The target was a leucine-rich repeat protein from Brachyspira, possibly a single domain of it. The binding site lay in loops near the start of the chain, which offered exposed backbone and a few nonpolar side chains.

Target sequence: MTTIGDSAFGYCRKLTTITIPANVISIGDLVFSTCESLTSITFLSANPPSINGDNTFKGTILKTIYVPTGASAAYQSLKGKHGISADVVITEM

The starting design was an 87-residue minibinder: SRRKAIKEIKKVFEENPKFSYLREYFEILEKGEEGKTFEIGGKLYTANGILYMLSISKENPKIRKKLIEMFGKELAEKLIKIVEEYQ

Predicted structure:
């Protein structure tokens, strides 16, 4: 069980996609701040990690969140929060 | 410049036995590779993330406090000063 620290991927302007392993249970604030090319994120856990900040995805162009089969309802609460667009599409793998 | 700041940061980490392993992650960043992670205090970071924290620390007391928790006051302040000098 691990945590992604505050600002951990800040300013990763070339990062287009990222996969969050199932053992990540917490994601800090500003983690993907200024990831200007980040269009999709994949969560491998059926249970969303806690996202501990209003600006975790500030400055991203996130369009799609990929989640495990059966998990999309659990992830709906991320829409419009933490710097994630309300229009983001949650897609089951 | 960002490149000059990274060179000075590498030198500082190389001189510190506890954090000398971070030098290679900043070398990876100089080569343009952004997603390589390491642990500090049981949490995951990248060299880009550390540089970003340093760059916003003057306006963000919470981030400054976290840098001090990660590196200790002396080293954190030295790193912050480098980034302030070369921005």
């Amino acid at each position: 069980m691990t945590t992604i620290g505050d600002s951990a991927f800040g300013y990763c302007r070339k990062l287009t996609t990222i996969t969050i392993p199932a053992n990540v249970i917490s994601i800090g604030d500003l983690v993907f701040s200024t990831c200007e090319s980040l269009t999709s994120i994949t969560f491998l856990s059926a249970n969303p990690p806690s996202i501990n900040g209003d600006n975790t995805f500030k400055g991203t162009i996130l369009k799609t969140i990929y989640v495990p089969t059966g998990a999309s309802a659990a992830y709906q609460s991320l829409k419009g929060k933490h710097g994630i667009s309300a229009d983001v599409v949650i897609t089951e793998m | 410049s960002r490149r000059k700041a990274i060179k000075e940061i590498k030198k500082v980490f190389e001189e510190n036995p506890k954090f000398s392993y971070l030098r290679e992650y900043f070398e990876i960043l100089e080569k343009g590779e952004e997603g390589k992670t390491f642990e500090i205090g049981g949490k995951l970071y990248t060299a880009n993330g550390i540089l970003y924290m340093l760059s916003i620390s003057k306006e963000n007391p919470k981030i400054r406090k976290k840098l001090i928790e990660m590196f200790g006051k002396e080293l954190a302040e030295k790193l912050i000063k480098i980034v302030e000098e070369y921005q």

All structures and effects on binding were computed rather than measured. Each variant carried replacements in the binder and was compared with the parent sequence, the best design up to that point.

## Variant 1: positions 34 and 57

With Glu34 to Asp and Ser57 to Ala, the binder was predicted to grip the target far worse. Loop residue Glu34 had rested against target Cys12 and Lys14 and hydrogen-bonded to the backbone of Arg13 and Lys14. The shorter Asp kept only the Cys12 contact and the Lys14 bond. Position 57, in helix 3, made no lasting target contact either way, but neither replacement could be blamed alone.

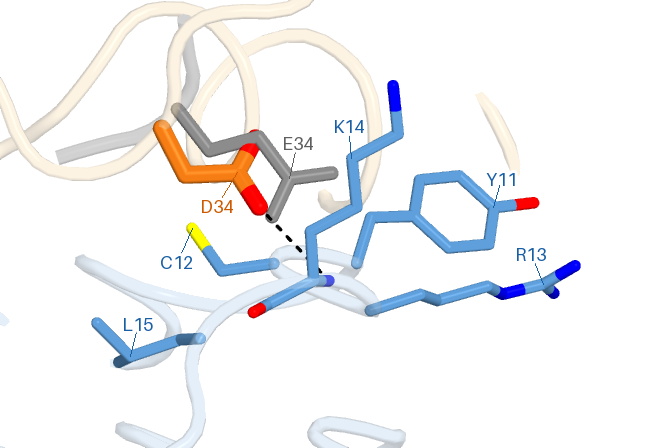
Glu34 to Asp near target Cys12, Arg13 and Lys14, with the old side chain gray, the new one orange and target residues blue. Here and below, any dashes link polar atoms that lie close in one sampled model; the text follows the consensus of the predictions, so the two can differ.

## Variant 2: position 52

Consider Tyr52 to Ser, which worsened predicted binding. From helix 3, Tyr had covered target Ser7, Gly10, Tyr11 and Ser33 and hydrogen-bonded to Ser33. Ser touched only Gly10 and Tyr11, probably being too small to span the patch.

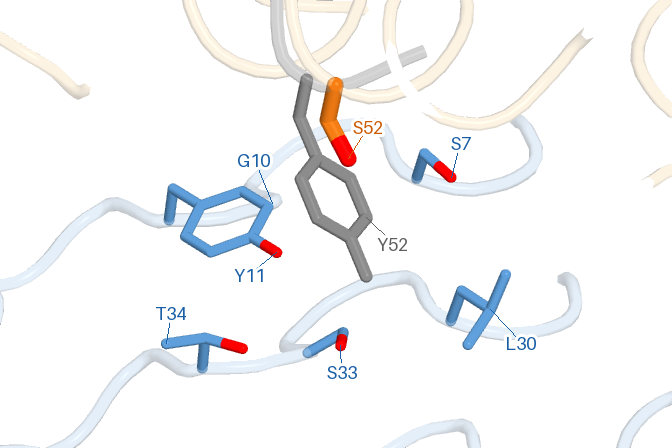
Tyr52 to Ser near target Ser7, Gly10, Tyr11 and Ser33.

## Variant 3: position 44

For Leu44 to Phe, the computed call was worse binding. This strand 2 residue kept its backbone hydrogen bonds to target Thr3 and Gly5, but its packing moved from Ile4 to Thr2. The bulky ring may have fitted poorly beside the paired backbones.

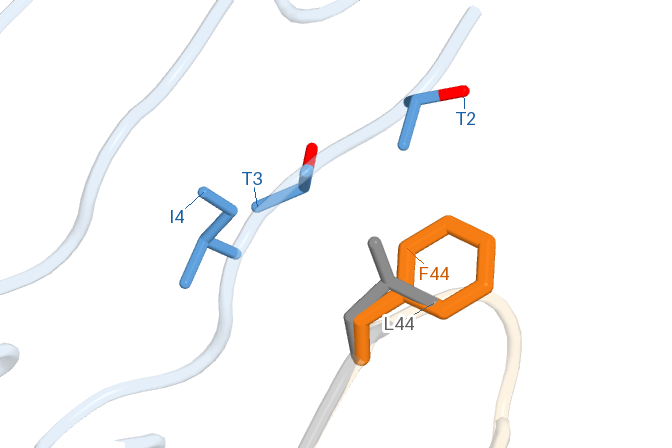
Leu44 to Phe beside target Thr2, Thr3 and Ile4.

## Variant 4: position 37

The Thr37 to Phe change hurt predicted binding severely. Thr had lain in a loop against target Phe9. The variant could not be placed reliably on the target, so crowding by the larger side chain was only a possible explanation.

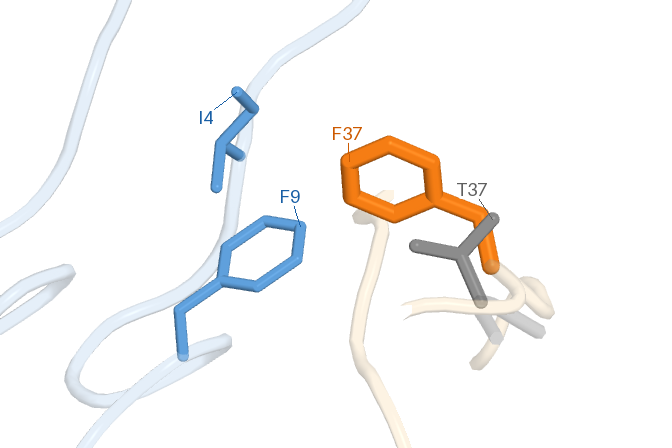
Thr37 to Phe near target Ile4 and Phe9.

## Variant 5: positions 34 and 45

With Glu34 to Lys and Tyr45 to Phe, the binder was expected to grip far worse. Glu34 had engaged target Cys12 through Lys14, while Tyr45, in strand 2, had covered target Gly5 and Ala8. No dependable binding arrangement emerged. Positively charged target Arg13 and Lys14 might have repelled the new Lys, but the loss of the Tyr hydroxyl could also have mattered.

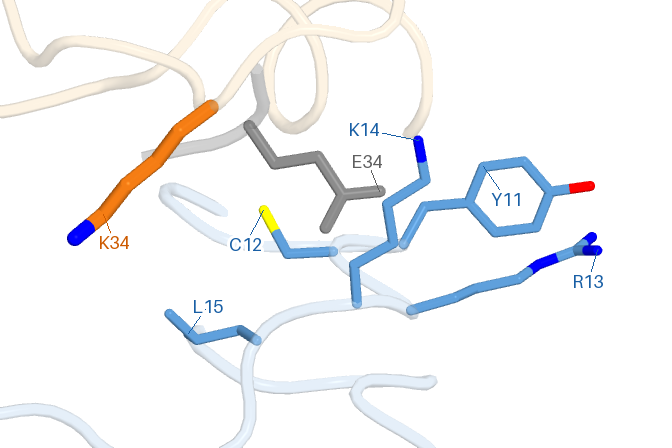
Glu34 to Lys, laid onto the parent's pose, near target Cys12, Arg13 and Lys14.

## Variant 6: positions 34 and 45

Consider Glu34 to Asp with Tyr45 to Gln, which greatly worsened modelled binding. Asp retained only the contact with target Cys12. Gln still touched target Ala8 and bonded to the Asp6 backbone, but left Gly5. Nearby, binder Asn48 gained a bond to the target Gly10 backbone, while binder Thr46 lost its backbone pairing with Ala8. The new bonds apparently did not repay the losses.

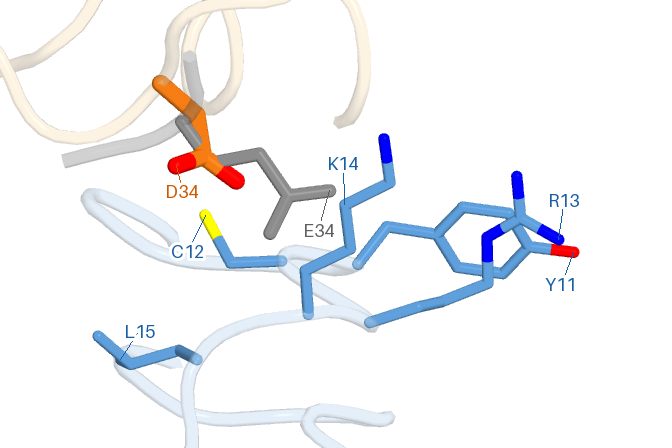
Glu34 to Asp beside target Tyr11 through Leu15.

## Variant 7: position 35

For Gly35 to Ile, the prediction was better binding. Gly had only grazed target Phe9, whereas Ile reached from its loop to Phe9, Cys12 and Leu15. Covering this nonpolar patch seemingly outweighed the costs: binder Gly32 lost its bond to target Lys14, and binder Glu34 lost its Cys12 contact and Arg13 bond. This variant became the parent sequence.

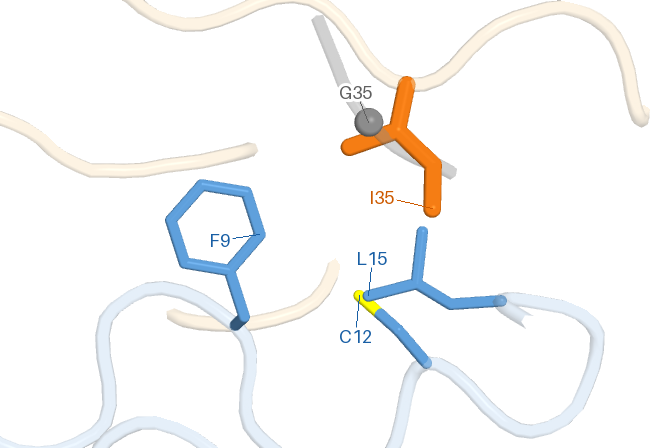
Gly35 to Ile near target Phe9, Cys12 and Leu15.

## Variant 8: positions 43 and 63

The combined Lys43 to Ile and Ile63 to His change was about neutral for predicted binding. In strand 2, Ile43 kept target Thr3 but lost Gly5. In helix 4, His63 kept target Leu30 and added Asp6. Elsewhere, binder Glu34 regained contacts while Ile35 and Lys66 shed some, so gains and losses may have cancelled.

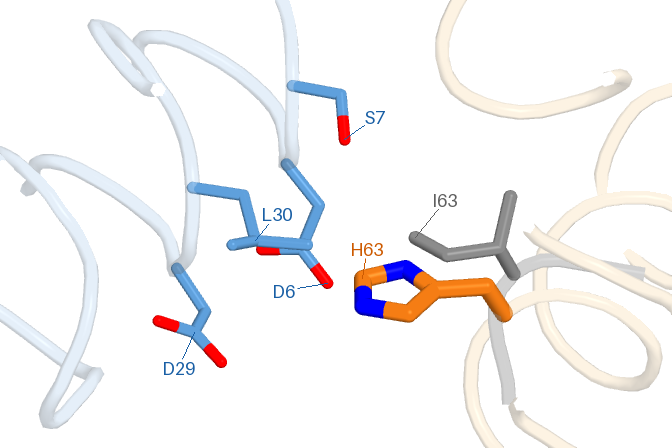
Ile63 to His near target Asp6 and Leu30.

## Variant 9: positions 43 and 53

With Lys43 to Met and Met53 to Ser, the binder was predicted to grip better. Met43 touched target Thr3 and Gly5 just as Lys had. In helix 3, Met53 had leaned on target Ser7, whereas Ser only brushed Asp6 and Ser7. Binder Lys66 also lost its salt bridge to Asp6. The contacts did not explain the gain. Both replacements entered the parent sequence.

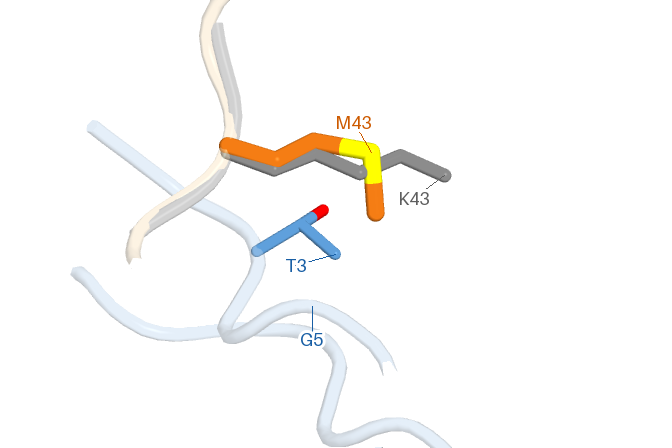
Lys43 to Met beside target Thr3 and Gly5.

## Variant 10: position 45

Consider Tyr45 to Arg, which sharply weakened predicted binding. The variant had no trustworthy placement on the target. The flat Tyr ring had probably suited the small target residues Gly5 and Ala8 better than a flexible, charged chain could.

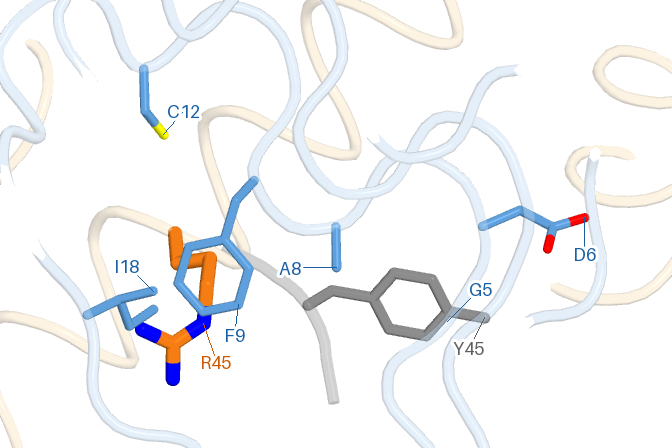
Tyr45 to Arg, laid onto the parent's pose, near target Gly5, Asp6 and Ala8.

## Variant 11: position 34

For Glu34 to Asp alone, the computed call was no real difference. Glu had contacted target Cys12, Arg13 and Lys14, while Asp held none of them steadily. Those contacts thus appeared dispensable here. Variant 1 might have suffered from Ser57 to Ala, or Glu34 might have mattered more in the starting design.

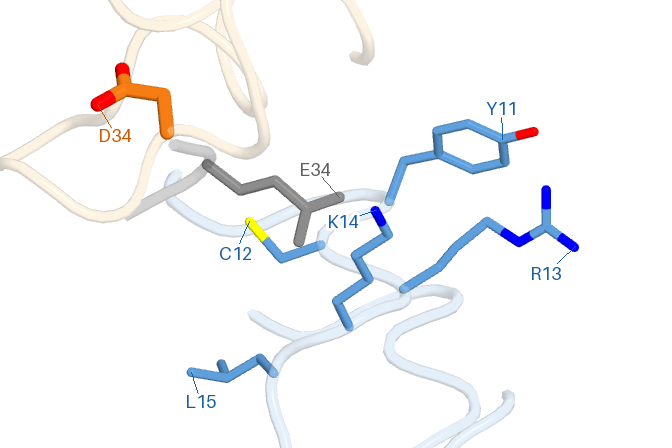
Glu34 to Asp near target Cys12, Arg13 and Lys14.

## Variant 12: position 46

The Thr46 to Leu change badly hurt modelled binding. This loop Thr had touched target Phe9 and bonded to the Ala8 backbone through both its own backbone and its side chain. Leu gave no reliable complex, perhaps because it was bulkier and lacked a hydroxyl.

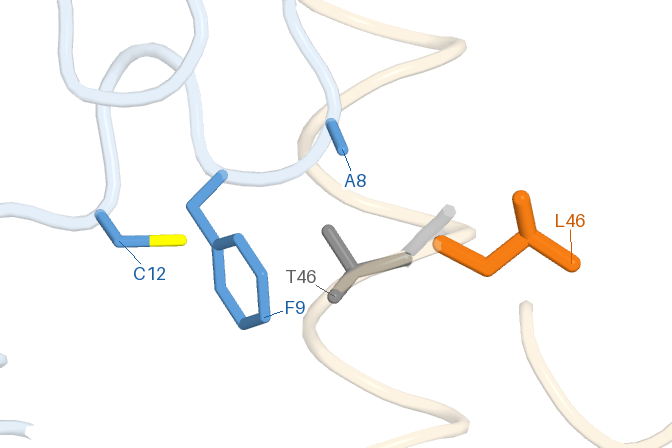
Thr46 to Leu, laid onto the parent's pose, near target Ala8, Phe9 and Cys12.

## Variant 13: positions 35 and 62

With Ile35 to Val and Lys62 to Arg, the expected grip was about the same. Ile35 had touched only target Phe9 in this parent, and Val touched Phe9 and Cys12, suggesting that either branched side chain suited the patch. In helix 4, Arg62 formed a salt bridge to target Asp29 where Lys had made no stable contact, yet the pair brought no net benefit.

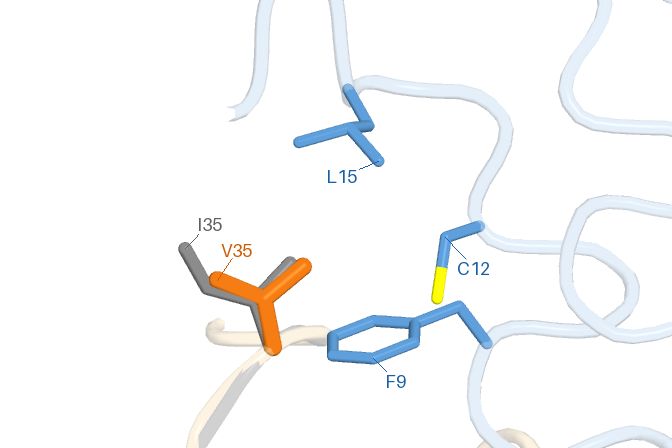
Ile35 to Val near target Phe9, Cys12 and Leu15.

## Variant 14: positions 39 and 43

Consider Glu39 to Lys with Met43 to Lys, which left predicted binding essentially alone. Position 39, in strand 1, went from no persistent contact to a glancing one with target Thr2. Lys43 met target Thr3 and Gly5 as Met had. This hinted that Ser53 lay behind the gain in variant 9, although no variant isolated it.

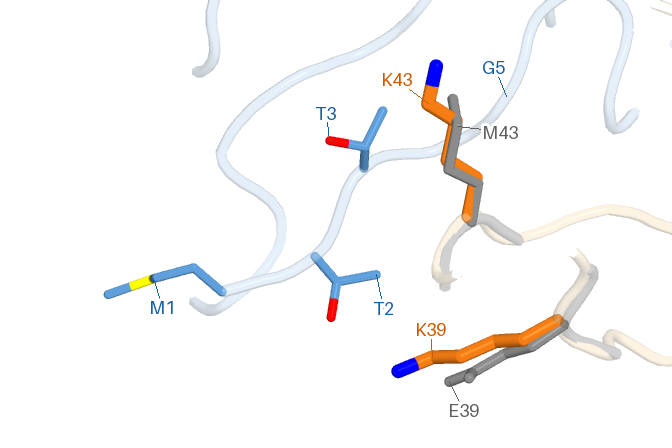
Met43 to Lys and Glu39 to Lys near target Thr2, Thr3 and Gly5.

## Variant 15: position 44

For Leu44 to Ala, the prediction was little difference. Ala touched target Met1 instead of Ile4 and preserved the backbone bonds to Thr3 and Gly5. Such bonds need no particular side chain, which may explain why this position tolerated shrinking even though it had not tolerated the larger Phe.

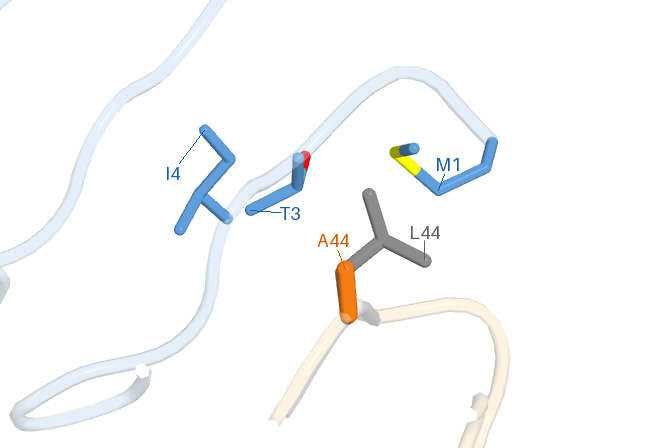
Leu44 to Ala beside target Met1, Thr3 and Ile4.

## Variant 16: positions 46 and 53

The combined Thr46 to Val and Ser53 to Leu change greatly hurt computed binding. Val, shaped like Thr but without its hydroxyl, kept the backbone pairing with target Ala8 and the Phe9 contact but lost the side-chain bond to Ala8. Leu53 settled against target Ser7, which Ser had only skimmed, and binder Ile63 left target Leu30. A need for the hydroxyl would fit variant 12 too, but bulk at position 53 could have contributed.

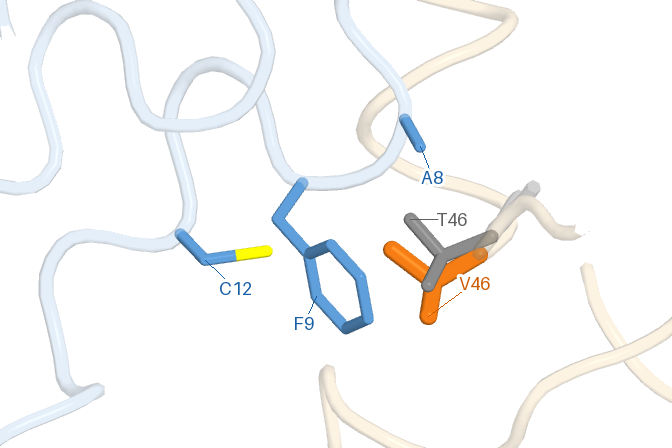
Thr46 to Val near target Ala8, Phe9 and Cys12.

## Variant 17: position 45

With Tyr45 to Asn, the binder was predicted to grip far worse. Asn lost target Gly5 and scarcely reached Ala8. Binder Lys62 gained a salt bridge to target Asp6, and binder Lys66 bonded to that residue's backbone, but these apparently could not replace the ring's broad packing.

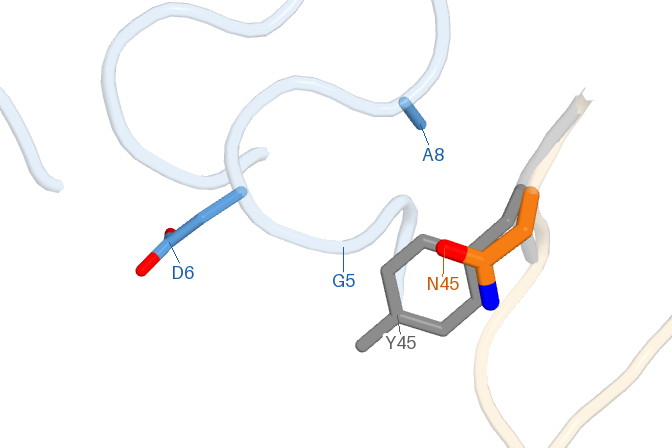
Tyr45 to Asn near target Gly5, Asp6 and Ala8.

## Variant 18: position 48

Consider Asn48 to Gln, which improved predicted binding. From helix 3, Asn had touched target Cys12 and bonded to the backbone of Gly10 and Tyr11. Gln gave up those bonds and lay against Tyr11 and Cys12, while binder Lys66 recovered its salt bridge to target Asp6. The added packing or the restored bridge may have supplied the gain, and Gln48 was kept.

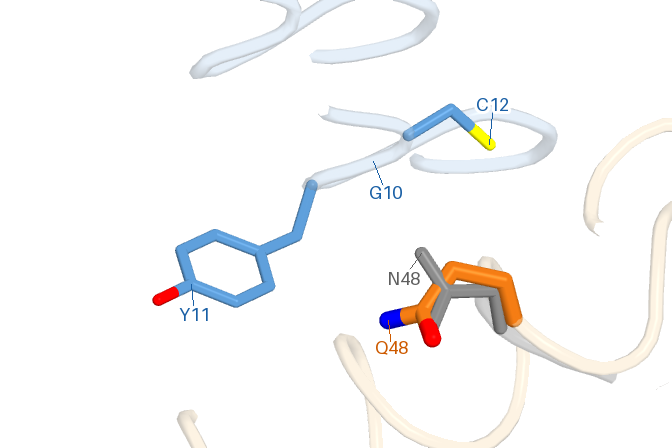
Asn48 to Gln beside target Gly10, Tyr11 and Cys12.

## What the target wanted

The best design was variant 18, carrying Gly35 to Ile, Lys43 to Met, Asn48 to Gln and Met53 to Ser. It was predicted to bind far better than the start, with a confidently modelled interface.

Final sequence: SRRKAIKEIKKVFEENPKFSYLREYFEILEKGEEIKTFEIGGMLYTAQGILYSLSISKENPKIRKKLIEMFGKELAEKLIKIVEEYQ

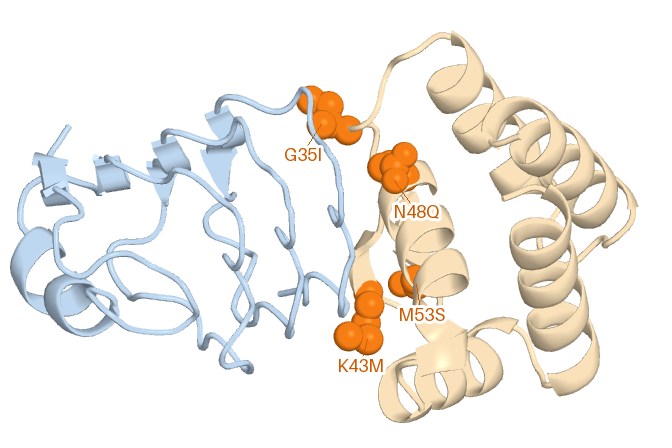
The final complex, with the target pale blue, the binder pale orange and side chains that differ from the start as orange spheres.

The predictions favored a binder that paired with the target's exposed backbone, through position 44 to target Thr3 and Gly5 and through Thr46, with its hydroxyl, to target Ala8. Around that pairing they favored broad rings, with binder Tyr45 over target Gly5 and Ala8 and binder Tyr52 reaching from target Ser7 to Ser33. The patch around target Phe9 suited a branched nonpolar residue at binder position 35 and a compact Thr at 37. Gln was preferred to Asn at 48, and a small residue possibly helped at 53.

Binder position 43 appeared tolerant, as did 34 to Asp in the later parent, and an added salt bridge did not guarantee a gain. The predictions argued against Phe at 37 or 44, against trading either Tyr ring for a nonaromatic polar side chain, and against a nonpolar substitute for Thr46.